How does a small helical protein hold on to a surface that is both greasy and charged? Our target, a glyoxalase family protein from Pararhodospirillum photometricum, presented strands rich in aromatic and aliphatic side chains, with acids and arginines among them. A binder had to cover the former while finding partners for the latter.

Here is the target: MPMDHGHFCWNELLTWDIDAAKAFYATLYGWTYDASGRDDGYWIAWNNGQPAAGLFQMTPERFAGVPAHWFAYIADQDVDASLARLVAQGGTVVRESFVVGDMRMAIVRDAGGAFFGLCQKLGDEA

And here is the 77-residue minibinder we started from: SSGFFSMSSKQREAMYAAIILSSEPNGEKDPEVIEEFLKKRFGEKAVELFKKLAKENGGKDLMKTAYAAIEKFLASQ

In silico complex, binder last:
């Protein structure tokens, strides 16, 4: 999956009924699924041998009032620099830069209020 | 795509909690809004962690404090 700056790099579904969602997209697009390998709350959808999306099961207490929706990530070569720039353009930083595995991430709103994630693949120097 | 495979459901819950909390009116300015959010979604232990951390920080950076409390709570589960 390409991590080219300014392109969508991942999308994940937040759903109240992950089994229904899995069946829906399997029927509509032929998606197949495996668990992420970390736990059973997150599944990776595959289409034509390529990762297609993530599926996340919302739980009642933690997500009360949240409608099922898609959440998008845009690849970014320098998240911290982009956070400074997006505020100047009317965006909002919801969660400042943080690291998970080999990814630097942030959660933001665009000028119209839409939420999305920024993600930066950190270098492979090990 | 490998980075997204490495996030646990608990880490995603913390990330999505930030989104939900940021939508609460005056959440970033009002510790009571944050406490009600935490009680409803994570329980009393998360509220206790938030209060402890907020007191230690002199009531500064309430949203960052809330995120830290959520992460500590989830790590203890």
């Amino acid at each position: 999956m390409p991590m080219d700056h300014g392109h969508f790099c991942w999308n994940e579904l937040l759903t109240w009924d992950i089994d229904a969602a899995k069946a829906f997209y399997a029927t509509l697009y032929g998606w197949t699924y495996d668990a992420s390998g970390r736990d059973d709350g997150y599944w990776i959808a595959w289409n034509n041998g390529q990762p297609a999306a993530g599926l996340f099961q919302m739980t009642p207490e933690r997500f009360a009032g949240v409608p099922a929706h898609w959440f998008a990530y845009i690849a970014d070569q320098d998240v911290d620099a982009s956070l400074a720039r997006l505020v100047a353009q009317g965006g909002t930083v919801v969660r400042e830069s943080f690291v998970v595995g080999d990814m630097r991430m942030a959660i933001v709103r665009d000028a119209g209020g839409a939420f999305f994630g920024l993600c930066q693949k950190l270098g492979d120097e090990a | 795509s490998s980075g997204f495979f490495s996030m646990s459901s608990k880490q995603r819950e913390a990330m999505y909690a930030a989104i939900i909390l940021s939508s609460e009116p005056n959440g970033e300015k009002d510790p009571e809004v944050i406490e009600e959010f935490l009680k409803k979604r994570f329980g009393e232990k998360a509220v206790e962690l938030f209060k402890k951390l907020a007191k230690e920080n002199g009531g500064k950076d309430l949203m960052k404090t809330a995120y830290a409390a959520i992460e500590k709570f989830l790590a203890s589960q």

Every structure and binding effect I describe was computed from a predicted interface, not measured. Mutations always refer to the binder, and each variant was built on, and compared with, the running best.

We began with Arg41Glu, and predicted affinity was far lower. Arg41 had lain against the target's Glu61 and Arg62, hydrogen bonding to the backbone of Arg62 and Ala64. Glutamate cannot donate those bonds and would bring like charge toward Glu61, which may be why no reliable complex emerged.

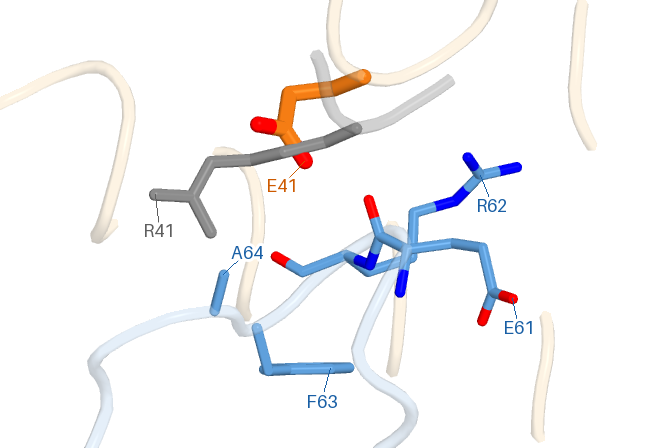
Arg41Glu near target Glu61, Arg62 and Ala64, with the old side chain gray, the new one orange and target residues blue. Here and below, any dashes link polar atoms that lie close in one sampled model; the discussion ignores those that don't recur across predictions.

Ser23Lys + Tyr67Leu was favored by the calculation and became the running best. Ser23 had only grazed the target's Phe115, whereas lysine rested against it, presumably through its methylene groups. Leu67 stayed against target Arg95 but gave up tyrosine's hydrogen bond to the Val94 backbone, so that bond appeared dispensable.

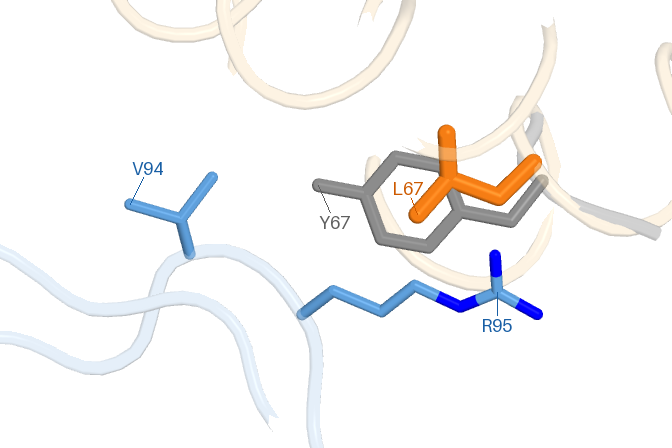
Tyr67Leu beside target Val94 and Arg95.

Gly3Asp + Lys23Met + Phe42Gln gave a poorer predicted binder. Methionine still met the target's Phe115, but Gln42 largely lost phenylalanine's contact with target Arg62. Asp3 found no lasting partner where glycine had brushed target Asp102. Lost packing or repulsion between acids could have been responsible.

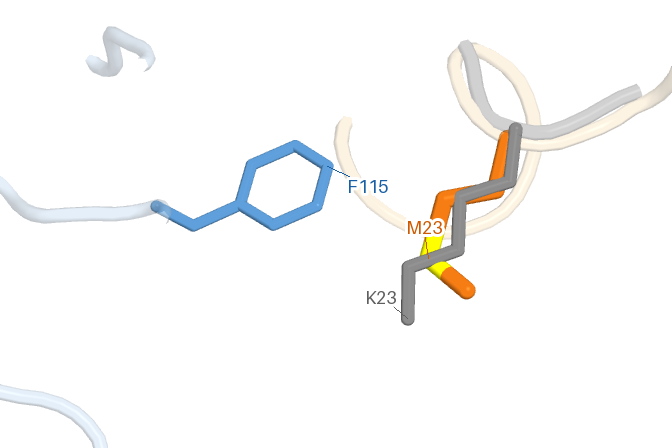
Lys23Met beside target Phe115.

Ala18Val + Ile19Phe was predicted to be severely damaging, with no dependable binding arrangement. Ala18 had scarcely reached the target, but Ile19 had nestled among its Phe71, Ile107 and Phe115. An aromatic ring may have been too large for that space.

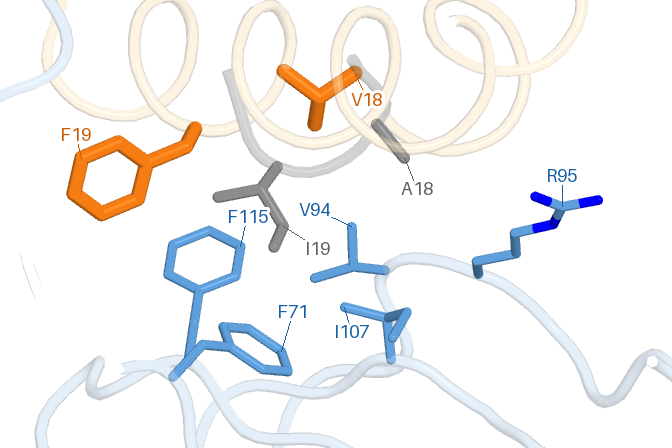
Ile19Phe and Ala18Val among target Phe71, Val94, Arg95, Ile107 and Phe115.

With Gly3Ser + Ser22Leu, predicted affinity was lower. Both sites had been marginal contacts. Now Ser3 hydrogen bonded to the target's Asp102 and touched Met103, while Leu22 leaned on target Val94 and Phe115. These added contacts did not explain the decline.

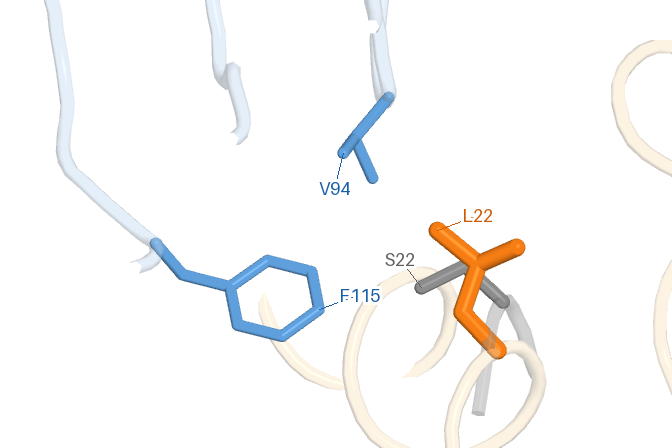
Ser22Leu beside target Val94 and Phe115.

The calculation disfavored Met15Tyr + Ala18Val. Tyr15 kept methionine's contacts with the target's Tyr73 and Ile107, adding Phe98 and a hydrogen bond to Tyr73, and Val18 reached target Val94. Binder Ser9 lost its hydrogen bond to target Asp39, so perhaps the rigid ring shifted the helix.

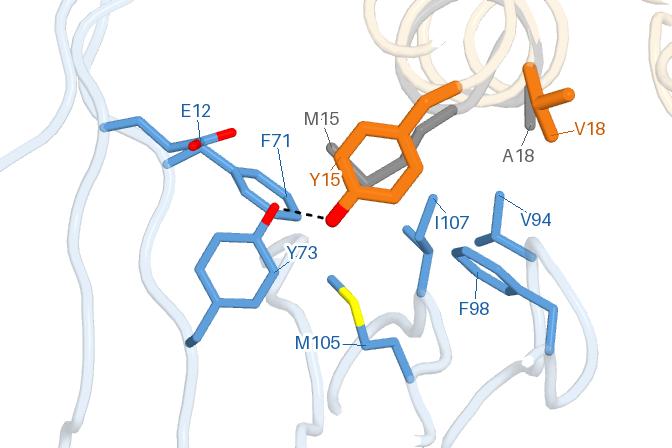
Met15Tyr and Ala18Val near target Tyr73, Val94, Phe98 and Ile107.

Ser6Pro + Phe42Gln made a much poorer predicted binder. Proline settled on the target's Val100 and Met103, where serine had made little contact, and Gln42 again all but let go of target Arg62. Binder Ser9, Arg12 and Tyr16 lost hydrogen bonds to target Asp39, Tyr42 and Glu12, respectively. Proline lacks a backbone NH and may have distorted the first helix, disturbing that network.

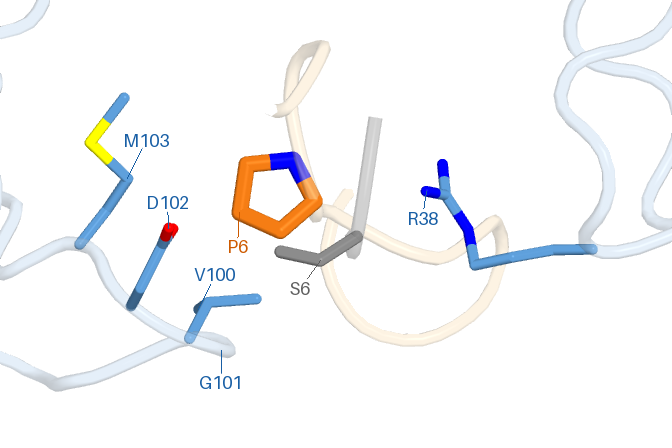
Ser6Pro near target Arg38, Val100 and Met103.

For Arg12Tyr + Ile20Leu + Arg41Trp, predicted affinity fell sharply, and the binder could not be placed with confidence. Arg12 had formed a salt bridge with the target's Glu12 and a hydrogen bond with its Tyr42. Tyrosine could not supply that charge, but the variant also replaced Arg41 and reshaped the side chain covering target Phe63 and Val66, so blame could not be divided.

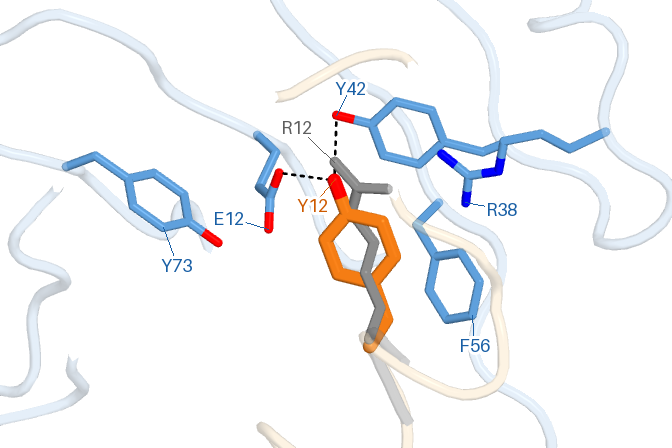
Arg12Tyr near target Glu12, Tyr42 and Phe56.

Ala18Leu was predicted to be advantageous and was carried forward. Alanine had fallen short of the target's Val94 and Arg95, and leucine packed against both, probably filling a gap beside the valine and the arginine's hydrocarbon stem. Binder Gly3 gained a backbone hydrogen bond to target Asp102, while Ser9 lost its bond to Asp39, evidently an affordable loss.

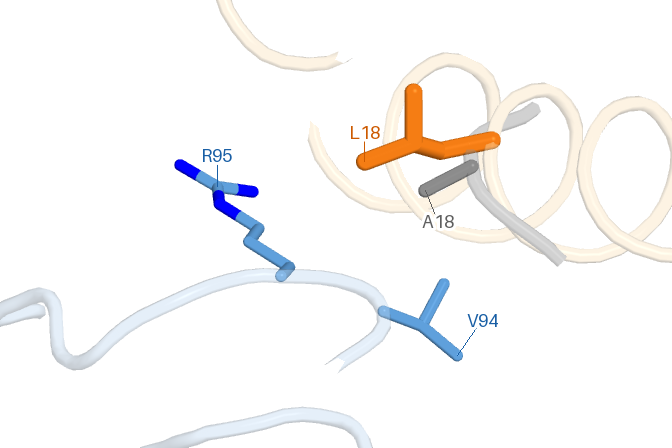
Ala18Leu beside target Val94 and Arg95.

Met7Leu + Glu13Arg + Lys23Ile was strongly disfavored, yielding no credible complex. Met7 had covered the target's Val100 and Met105, and Lys23 its Phe115. Glu13 had been salt bridged to target Arg62, so my leading suspect was the charge reversal, which would set arginine against arginine.

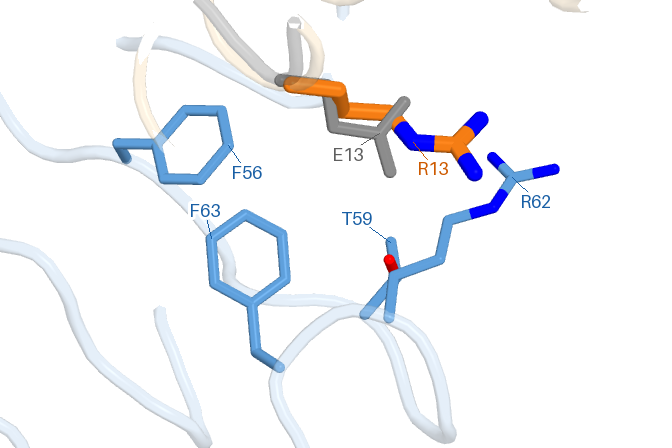
Glu13Arg, laid onto the earlier design's pose, near target Thr59, Arg62 and Phe63.

Predicted affinity was much lower for Phe4Lys + Ser9Gln. Phe4 had sat among the target's Trp10, Tyr73, Met103, Met105 and Cys119, a pocket that lysine essentially abandoned, probably because burying charge there is costly. Binder Phe5 moved toward the vacancy and left target Ile44. Gln9 reached target Asp40 and Phe56, more contact than serine had made, but apparently too little compensation.

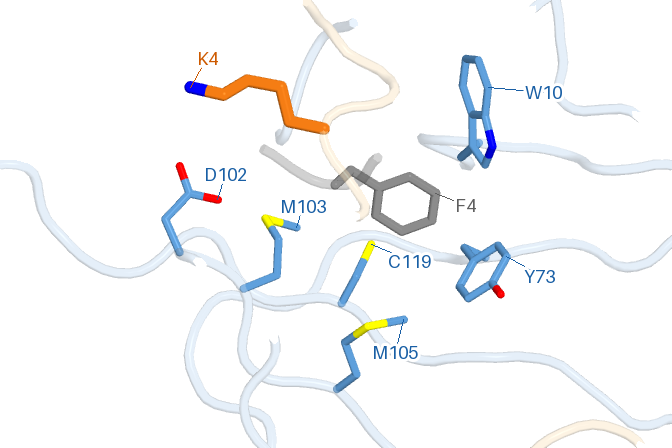
Phe4Lys near target Trp10, Tyr73, Met103, Met105 and Cys119.

Ala17Ser + Ile19Val gave a better predicted binder, our new running best. Ser17 brushed the target's Arg62 and Phe63, where alanine had made no steady contact. Val19 retained target Phe115 but released Phe71 and Ile107. Meanwhile binder Tyr16 gained a hydrogen bond to target Tyr73, and Ser9 regained its bond to Asp39. A smaller residue at 19 may have let the helix seat better, consistent with the earlier phenylalanine result, though neither was tested alone.

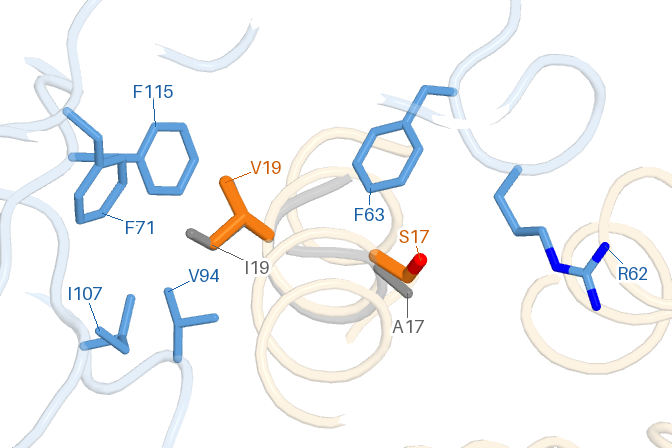
Ile19Val and Ala17Ser near target Arg62, Phe63, Phe71, Ile107 and Phe115.

Leu18Ile + Ser22Ala + Leu67Ile looked conservative, yet was predicted to be very damaging. Ile18 lost the target's Arg95 and hardly met Val94, suggesting that branching near the backbone cost it leucine's reach. Ala22 touched target Val94 and Phe115 but lacked the backbone hydrogen bond that Ser22 had made with target Arg109. Ile67, like leucine, lay against Arg95.

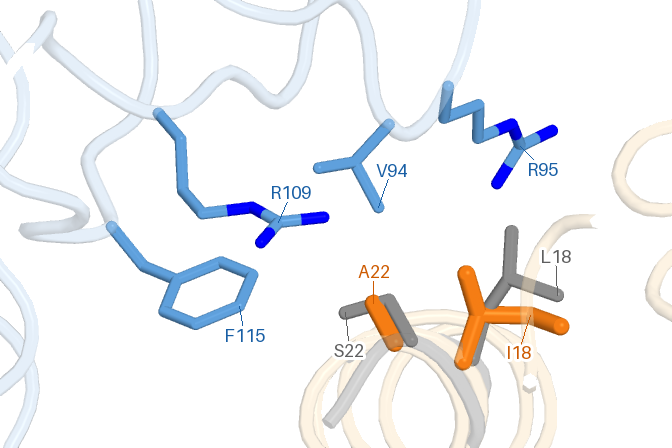
Ser22Ala and Leu18Ile near target Val94, Arg95, Arg109 and Phe115.

The calculation heavily disfavored Ser2Lys + Arg12Tyr + Met63Pro and found no trustworthy placement. Binder Ser2 and Met63 had been peripheral, whereas replacing Arg12 again removed the salt bridge to the target's Glu12. Proline could also have disrupted the binder helix containing position 63.

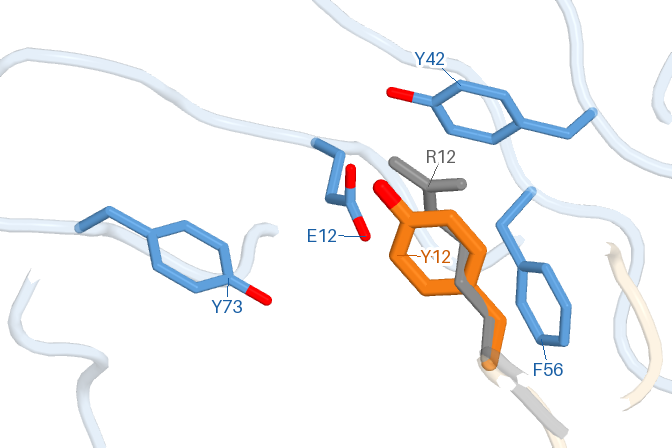
Arg12Tyr, laid onto the earlier design's pose, near target Glu12, Tyr42, Phe56 and Tyr73.

Met7Phe + Arg12Gln likewise had far lower predicted affinity and no well-defined complex. Phenylalanine replaced a flexible side chain resting on the target's Met105, and glutamine, though polar, is too short and neutral to mimic arginine's pairing with target Glu12. Every variant lacking Arg12 had fared this way, although always with other mutations present.

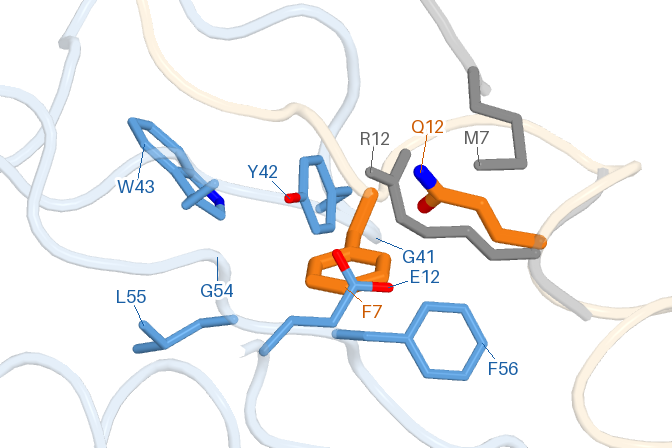
Met7Phe and Arg12Gln, laid onto the earlier design's pose, near target Glu12, Tyr42 and Phe56.

With Glu13Asp + Ile20Val + Ile70Met, predicted affinity was higher, and all three mutations were kept. Asp13 preserved glutamate's salt bridge to the target's Arg62, hydrogen bond to Thr59 and contact with Phe63, and added Phe56. Val20 still covered target Phe63 and Val66, while position 70 had no steady target contact before or after. Shorter side chains may have allowed a closer fit, but the credit belonged to the set.

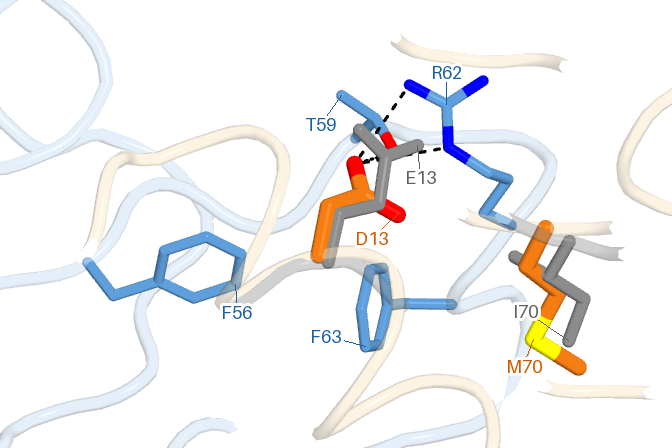
Glu13Asp and Ile70Met, with target Phe56, Thr59, Arg62 and Phe63.

That variant was the overall best, a far better predicted binder than the starting design, with a confidently modelled interface. It carried Glu13Asp + Ala17Ser + Ala18Leu + Ile19Val + Ile20Val + Ser23Lys + Tyr67Leu + Ile70Met.

Here is its sequence: SSGFFSMSSKQRDAMYSLVVLSKEPNGEKDPEVIEEFLKKRFGEKAVELFKKLAKENGGKDLMKTALAAMEKFLASQ

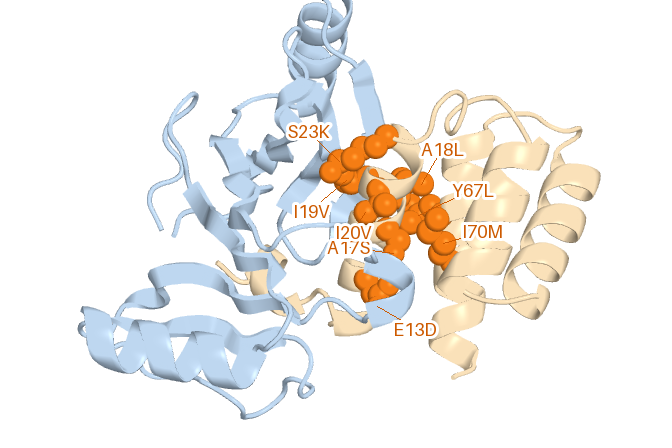
The final complex, with the target pale blue, the binder pale orange and side chains that differ from the start as orange spheres.

So what does this target want? The predictions favored an aromatic anchor at binder position 4, in the pocket around target Trp10, with Phe5 and Met7 covering the neighboring hydrophobic surface. They favored matched polar partners: binder Arg12 for target Glu12, an acid at 13 for target Arg62, and Arg41 for the backbone near Arg62, with Phe42 packing alongside. Binder Tyr16, never varied, combined aromatic packing with hydrogen bonds to target Glu12 and Tyr73.

Along the second helix, the favored designs had methionine at 15, leucine at 18 reaching target Val94 and Arg95, compact valines at 19 and 20, serine at 22, and lysine at 23 against target Phe115. The predictions argued against reversing the paired charges, putting charge at position 4, placing aromatics at 15 or 19, and introducing proline into helices. Apart from Arg41Glu and Ala18Leu, those lessons came from combined mutations and remain inferences, but together they favored side chains of the right size and charge over simply making more contacts.